# Nanobody substitutions against a Gemmatimonadaceae NUDIX hydrolase

A tryptophan on a helix marks one side of this site on a NUDIX hydrolase from Gemmatimonadaceae. Elsewhere in the site, strands present aromatic rings and lysines. Nothing was tested at the bench: all structures and binding effects were computed.

Target sequence: MPHFTYVLALLFTEDRRRVVLMHKTRPAWQAGRVNALGGKLLPGESALDAARREVREEAGVDVATWEEFLVWDDPVYRMHAVRAFDAAAHGARTAEDQAVFLADAAALPPNVIDNLRWLVPLALDRDVAAPVAVRSAAPEGSGLTEPPPNG

Starting nanobody: QVQLVESGGGLVQAGGSLRLSCTASGRISSDYTMAWFRQAPGKERDRVSAIDLSTGSTWYHDSVKGRFTISRDNAKNTVYLQMNSLKPEDTAVYYCAASNDWSSIIYNKFDYWGQGTQVTVSS

Computed backbone of the complex, before any changes:
């Protein structure tokens, strides 16, 4: 079992037309970008329960029913991508330090994190049997060959 | 803003031990993940070990599992890497990294990096 387990939560409106996203201010490489809601699973917590908790913390709404649509496996971690279609999405609001908003699910903002451009359409595809299994590319390392800058 | 300083590197014979330290200056909270990476000359930087400061969960690369132990001392803002049964292939510059975002592990993009400390294991 991987030691680090995460959830990425896509909360759509009940009509599936809009999705709750977040304006990122951290980490630095995501500052000014847009990502989904999500977080770490607590020990013993299911991905579905983690999504409910994270969405309540980040967006201030309680969504009880979630479905896993993709599992991403890496030697270090596992990420569970989960979706919900719920009218509570209309009440989503900024409940922590990063702004939360509703976006057009068919026309995502230009500054979304790259994987949302295929994760969001996948979550909406009624013809795909969930969950989809994805693995990280074979790691030969981090892909970084130069030493990081000092400081 | 966080600055990381590694120490404890050096030259050691195969089978020996070293303990690396990474001390953070600035504010670190329990939502941080801290990690050790290593890079041998001409190779990509590899993931070695990580610790989630909020849960205490740890991860080890298979090549070091059972030999290396990551630990923390929150009072000193310090993370350690105890390296036992060292082998020549462990020779590398070891880097400490930190981020307070849950996605840093997934994207392998930590915000803060130390300058590195050299570990050399002679045969």
């Amino acid at each position: 079992m991987p030691h680090f387990t995460y959830v990425l939560a896509l909360l759509f409106t009940e009509d599936r037309r809009r999705v709750v996203l977040m304006h990122k201010t951290r980490p630095a490489w995501q500052a000014g970008r847009v990502n989904a809601l999500g977080g770490k699973l607590l020990p013993g917590e299911s991905a579905l329960d983690a999504a409910r908790r994270e969405v309540r913390e980040e967006a201030g709404v309680d969504v009880a029913t979630w479905e896993e649509f993709l599992v991403w496996d890496d030697p270090v971690y596992r990420m569970h991508a989960v979706r919900a279609f719920d009218a509570a999405a209309h009440g989503a609001r900024t409940a922590e330090d990063q702004a939360v908003f509703l976006a057009d699910a068919a026309a995502l903002p230009p500054n979304v994190i790259d994987n949302l451009r295929w994760l969001v359409p996948l979550a909406l595809d009624r013809d795909v049997a969930a969950p989809v299994a994805v693995r990280s590319a074979a790691p030969e390392g981090s892909g970084l060959t130069e030493p990081p800058p000092n400081g | 803003q966080v600055q990381l300083v590694e120490s404890g590197g050096g030259l050691v014979q195969a089978g020996g031990s070293l303990r690396l330290s990474c001390t953070a200056s600035g504010r670190i909270s329990s939502d941080y993940t801290m990690a050790w990476f290593r890079q041998a000359p001409g190779k990509e930087r590899d993931r070695v070990s990580a610790i989630d400061l909020s849960t205490g969960s740890t991860w080890y690369h298979d090549s070091v599992k059972g030999r290396f132990t990551i630990s923390r001392d929150n009072a000193k803002n310090t993370v350690y890497l105890q390296m036992n049964s060292l082998k020549p292939e462990d020779t590398a510059v070891y880097y400490c990294a930190a981020s307070n975002d849950w996605s840093s592990i997934i994207y392998n993009k930590f915000d803060y990096w130390g300058q590195g400390t050299q570990v050399t294991v002679s045969s």

Numbering is sequential along each chain, without an antibody scheme. Substitutions were always in the nanobody, and each variant was built from and compared with the baseline, the best design up to that point.

## 1. Ala50Met and Asp101Trp

This pair was computed to be unfavorable. Ala50 in CDR2 had rested against target Phe4, while Asp101 in CDR3 had formed a salt bridge with target Lys24. Added bulk or lost charge may have mattered, but the variant could not be placed reliably.

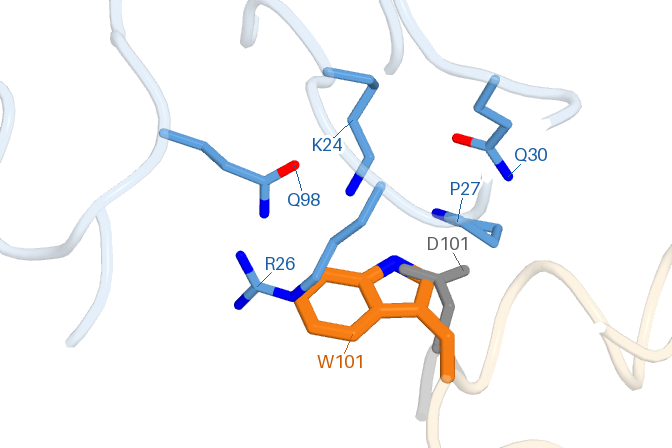
Asp101Trp near target Lys24, Arg26 and Pro27, with the old side chain gray, the new one orange and target residues blue. The close-ups each come from a single predicted structure, whose polar contacts are dashed; the description keeps to bonds found in a majority of the models.

## 2. Asn108Thr, Lys109Arg and Asp111Tyr

Predicted affinity decreased sharply with these CDR3 substitutions. Asn108 had only grazed the target, Lys109 had lain against target Trp29, and Asp111 had hydrogen-bonded to the backbone of target Ala28. Tyrosine may have crowded that spot, though the new binding mode was uncertain.

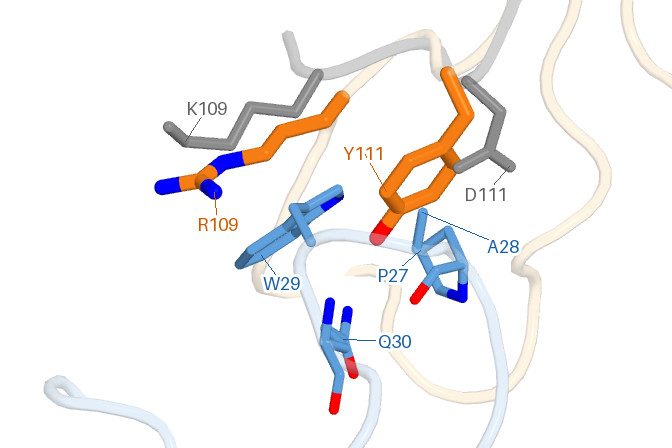
Asp111Tyr and Lys109Arg, laid onto the earlier pose, beside target Pro27, Ala28 and Trp29.

## 3. Asp31Ala and Tyr107Asn

The variant came out far behind in the prediction. Asp31 in CDR1 had been peripheral, whereas Tyr107 in CDR3 had covered target Trp29 and Ile113 and hydrogen-bonded to target Asn115. Losing that ring was a plausible cause, with no dependable pose to confirm it.

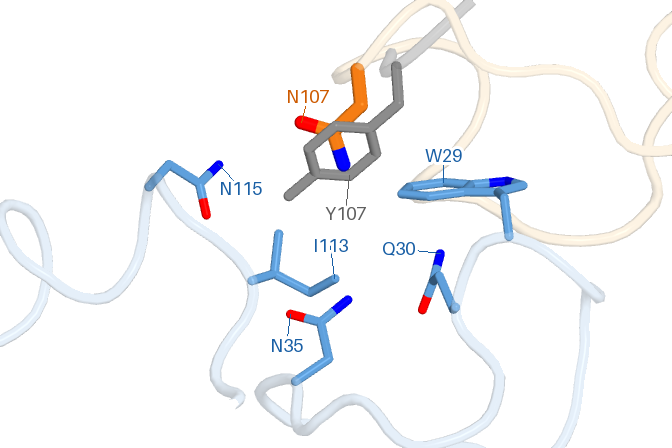
Tyr107Asn near target Trp29, Ile113 and Asn115.

## 4. Trp102Asn and Lys109Tyr

The predicted effect was strongly negative, and the pose was unresolved. Trp102 in CDR3 had spread across target Tyr6, Gly38, Gly39 and Lys40. Glycines leave room for a broad ring, which asparagine probably could not replace. Position 109 also lost its positive charge beside target Trp29.

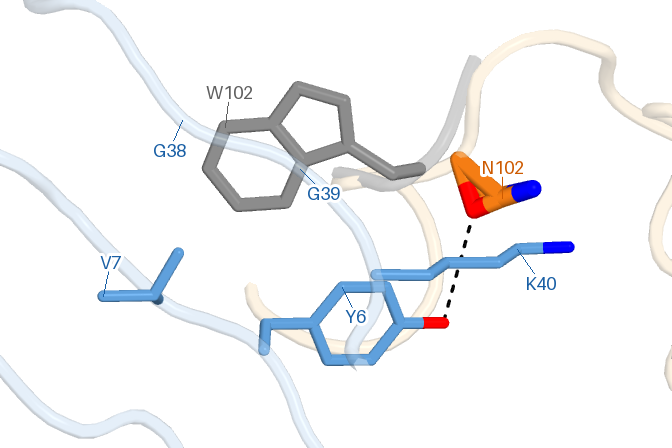
Trp102Asn beside target Tyr6, Gly38, Gly39 and Lys40.

## 5. Asp52Pro, Trp59Ile and Trp102Gln

Together these were computed to be highly unfavorable. In CDR2, Asp52 had paired with target Lys40, and Trp59 had contacted target His3, Phe4 and Val76. Trp102 lost its ring too, and without a trustworthy pose the effects could not be separated.

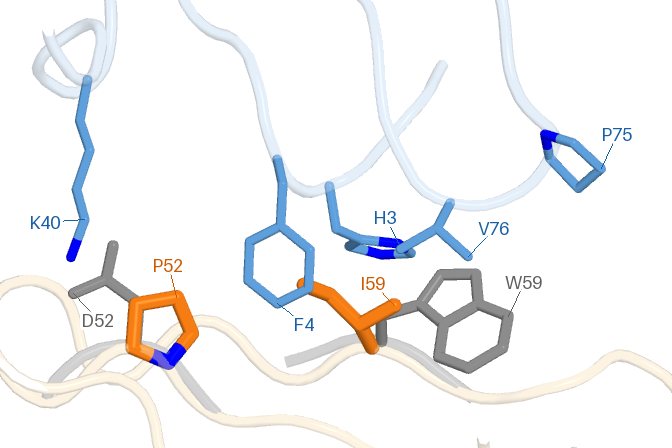
Trp59Ile and Asp52Pro, laid onto the earlier pose, near target His3, Phe4, Lys40 and Val76.

## 6. Asp31Gly and Asp111Thr

This variant fell behind in the prediction and had no well-defined placement. Threonine may have failed to reproduce the hold of Asp111 on target Pro27 and Ala28, or glycine may have loosened CDR1.

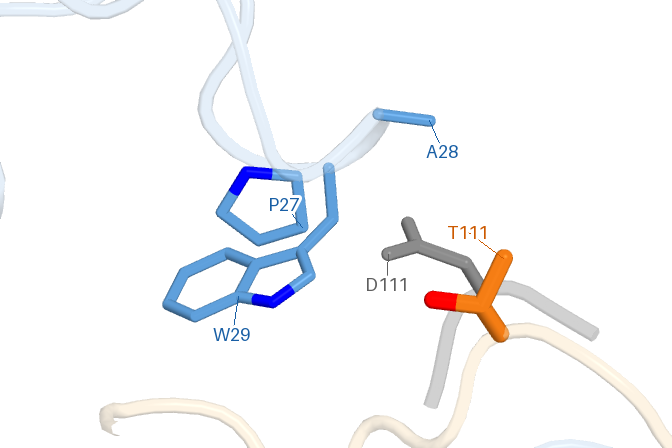
Asp111Thr beside target Pro27, Ala28 and Trp29.

## 7. Asp52Glu, Asn100Asp and Ser103Gln

Predicted affinity increased greatly, and this became the baseline. Glu52 gave up the salt bridge to target Lys40 but reached target Tyr6, packing against it and forming a hydrogen bond. In CDR3, Gln103 hydrogen-bonded to target Asn35, whereas serine had engaged target Gln30, and position 100 still only brushed target Arg26. Longer polar side chains may have suited the site, even though framework Arg47 lost its salt bridge to target Asp74.

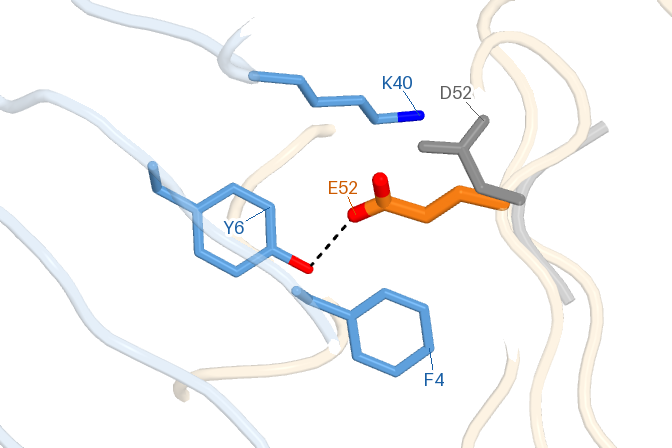
Asp52Glu with target Phe4, Tyr6 and Lys40.

## 8. Thr33Asp and Lys109Arg

The predicted effect was positive, so both were carried forward. In CDR1, Asp33 turned a hydrogen bond with target Lys40 into a salt bridge, plausibly replacing the pairing given up at position 52. Arg109 stayed against target Trp29, where a flat, positive group can complement an aromatic ring.

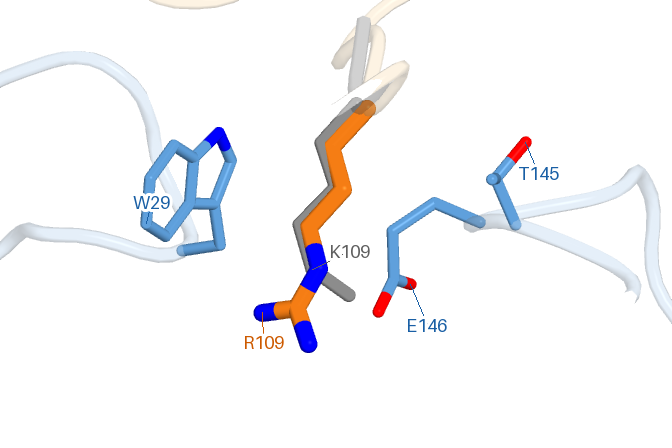
Lys109Arg near target Trp29, Thr145 and Glu146.

## 9. Tyr107Phe and Arg109Lys

Predicted affinity decreased. Both positions still packed against target Trp29, so the contacts did not explain the loss. The tyrosine hydroxyl or arginine's broader charged group may have contributed something subtler.

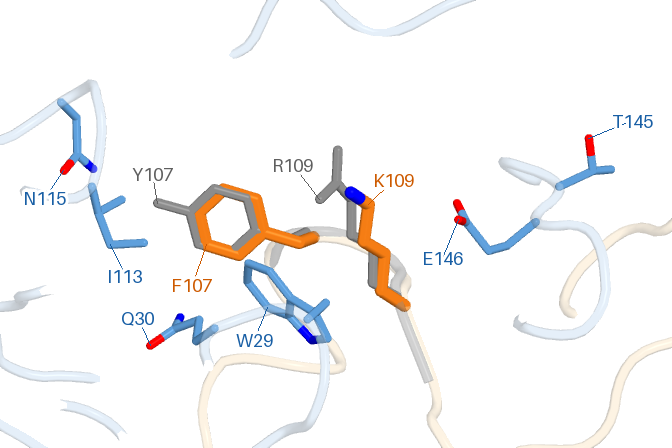
Tyr107Phe and Arg109Lys near target Trp29, Asn115 and Glu146.

## 10. Glu52Phe, Asp101Asn and Arg109Gly

This combination came out far behind in the prediction, with no reliable complex. It removed the acid bonded to target Tyr6, the charge paired with target Lys24 and a side chain lying on target Trp29. Any of these could have mattered.

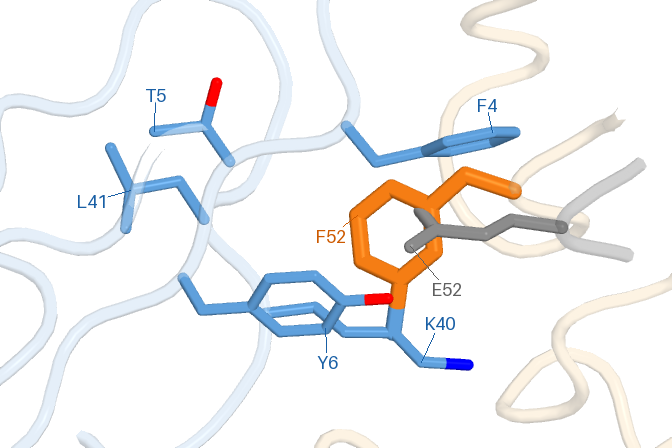
Glu52Phe beside target Phe4, Tyr6 and Lys40.

## 11. Trp102Met and Ile105Met

These CDR3 substitutions were computed to be strongly unfavorable. Met102 still touched target Tyr6, Gly39 and Lys40, and its backbone bonded to that tyrosine, but the packing and hydrogen bond at target Gly38 disappeared. Position 105 kept target Phe4 and added Tyr6. Flexible chains may have fitted less snugly than a rigid ring and a branched side chain.

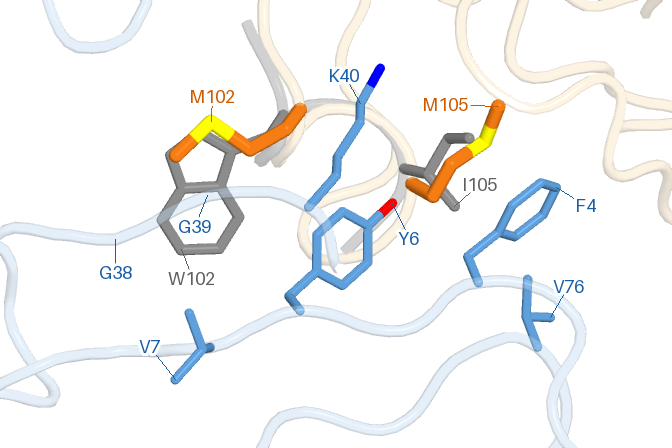
Trp102Met and Ile105Met among target Phe4, Tyr6, Gly38 and Lys40.

## 12. Ile105Trp and Asn108Tyr

The predicted effect was negative. Position 105 moved from target Phe4 to Val76 and Tyr77, while Tyr108 settled against target Ser142 and Leu144. The nanobody shifted, and Glu52 lost its hydrogen bond to target Tyr6, although Asp33 gained one. The larger rings may have displaced CDR2.

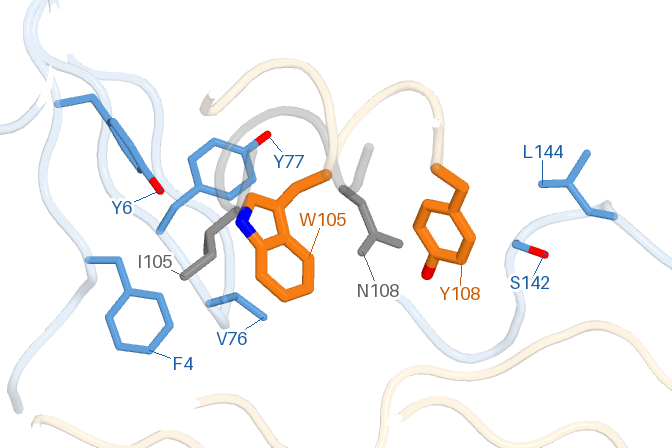
Ile105Trp and Asn108Tyr, with the old binder laid onto the new pose, near target Phe4, Val76, Tyr77 and Leu144.

## 13. Glu52Asp, Asp100Asn and Ile106Val

Predicted affinity dropped steeply. Asp52 regained the salt bridge to target Lys40 but no longer reached target Tyr6. Asp100 had come to pack against target Arg26 and bond to it through its backbone, while asparagine only grazed it. Val106 in CDR3 kept isoleucine's contacts with target Tyr6 and Tyr77, making the two reversions the likelier causes.

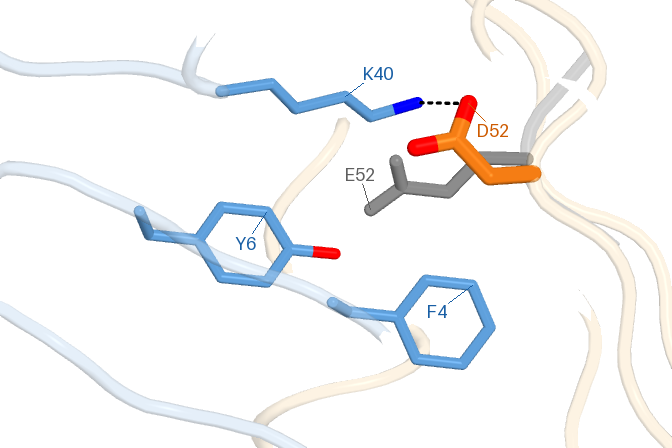
Glu52Asp with target Phe4, Tyr6 and Lys40.

## 14. Ile106Val and Phe110Tyr

This pair came out ahead in the prediction and became the baseline. In a shifted pose, Val106 retained target Tyr6 and Tyr77 and added packing and a backbone-to-backbone hydrogen bond with target Leu144. Tyr110 in CDR3 lightly touched target Trp29, where phenylalanine had made no stable contact. Trp102 traded its hydrogen bond to target Gly38 for packing on target Met79. The gain may have come from CDR3 settling differently as a whole.

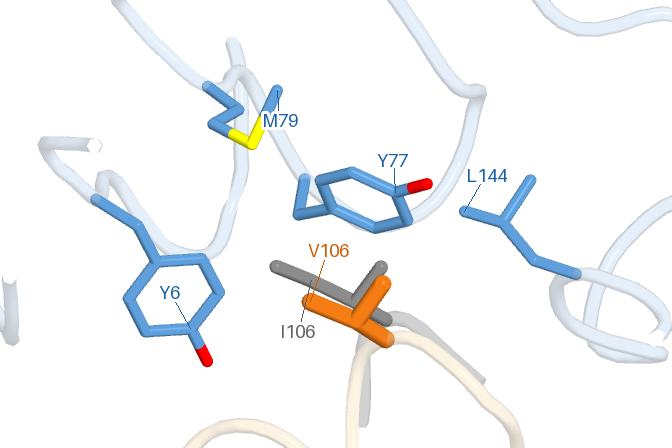
Ile106Val near target Tyr6, Tyr77, Met79 and Leu144.

## 15. Asp33Thr, Ser57Leu and Arg109Met

The predicted effect was heavily negative. Thr33 lost the salt bridge to target Lys40, and Leu57 in CDR2 remained on target Phe4. Met109 touched target Trp29 without the backbone hydrogen bond that Arg109 had made. The pose moved and Glu52 left target Tyr6, suggesting a disturbance across the interface.

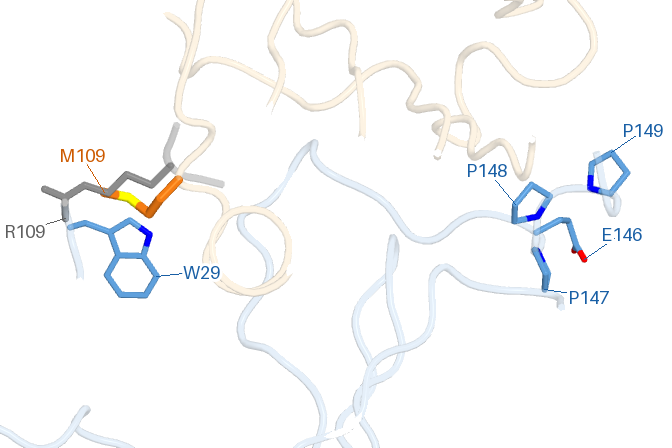
Arg109Met near target Trp29, Glu146 and Pro147.

## 16. Asp33Glu and Arg109Phe

These were computed to be very unfavorable. Glu33 preserved the salt bridge to target Lys40, and Phe109 kept target Trp29 while adding Thr145 and Glu146. Elsewhere, Asp31 lost a backbone hydrogen bond to target Lys40, and Trp102 left target Met79. The longer acid or the missing positive charge may have outweighed the extra packing.

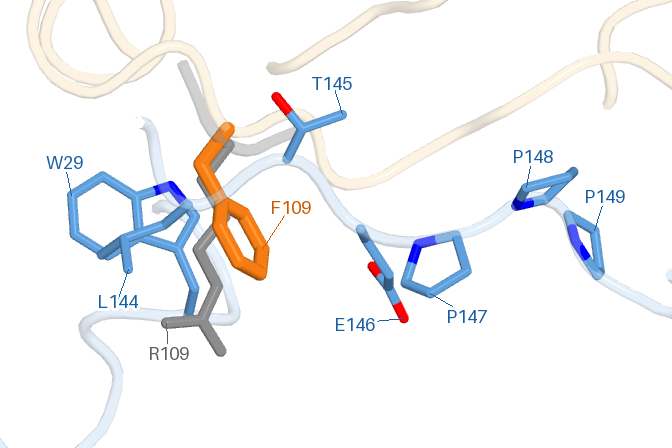
Arg109Phe beside target Trp29, Thr145 and Glu146.

## 17. Thr58Ala and Asp100Asn

Predicted affinity decreased markedly. Ala58 in CDR2 lacked threonine's backbone hydrogen bond to target His3, and Asn100 lost hold of target Arg26. The pose shifted, breaking the bond from Glu52 to target Tyr6. As in variant 13, a negative charge at position 100 may have helped hold CDR3 near the arginine.

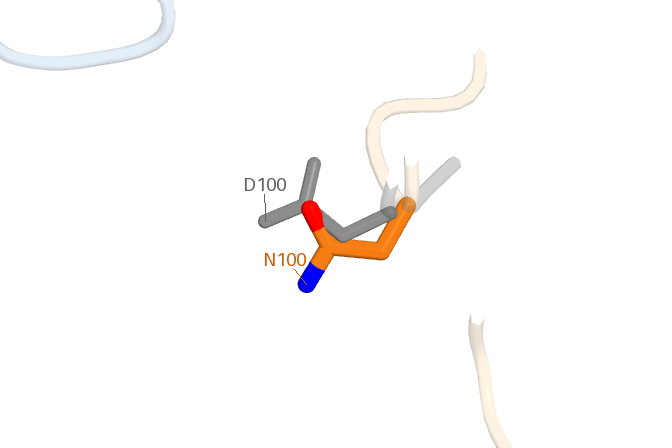
Asp100Asn, with the old binder laid onto the new pose and no target residue close enough to draw.

## What the predictions favor

Variant 14 was the best design, far ahead of the start in the prediction and with a confidently modelled interface. It carried Thr33Asp, Asp52Glu, Asn100Asp, Ser103Gln, Ile106Val, Lys109Arg and Phe110Tyr.

Final nanobody: QVQLVESGGGLVQAGGSLRLSCTASGRISSDYDMAWFRQAPGKERDRVSAIELSTGSTWYHDSVKGRFTISRDNAKNTVYLQMNSLKPEDTAVYYCAASDDWQSIVYNRYDYWGQGTQVTVSS

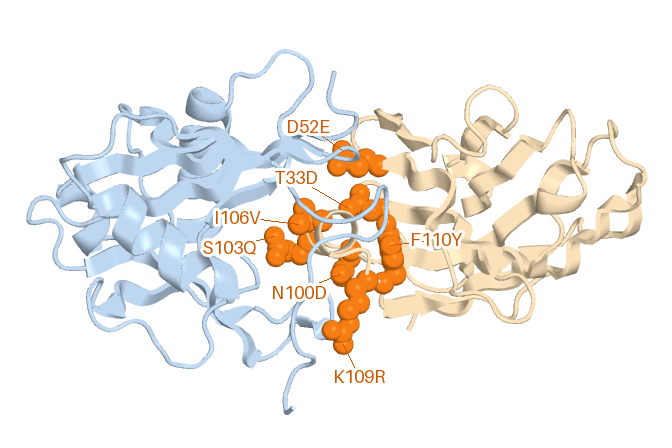
The whole final complex, with the target pale blue, the binder pale orange and side chains that differ from the start as orange spheres.

No substitution was tested alone, so these preferences were inferred. The predictions favored acids facing the target's basic residues: Asp33 at target Lys40, and Asp100 and Asp101 at target Arg26 and Lys24. They also favored longer polar side chains, with Glu52 reaching target Tyr6 and Gln103 reaching target Gln30 and Asn35.

The target's strands suited the broad ring of Trp102 over Gly38 and Gly39, with branched Ile105 and Val106 against target Phe4, Tyr6 and Tyr77. Trp59 also covered target Phe4. Around target Trp29, the preferred arrangement combined Tyr107, positively charged Arg109 and the backbone-binding acid Asp111.

The predictions argued against shrinking Trp102, neutralizing the interface acids, replacing Arg109, or adding bulk without regard to the pose. Extra contacts at one position often came with losses elsewhere.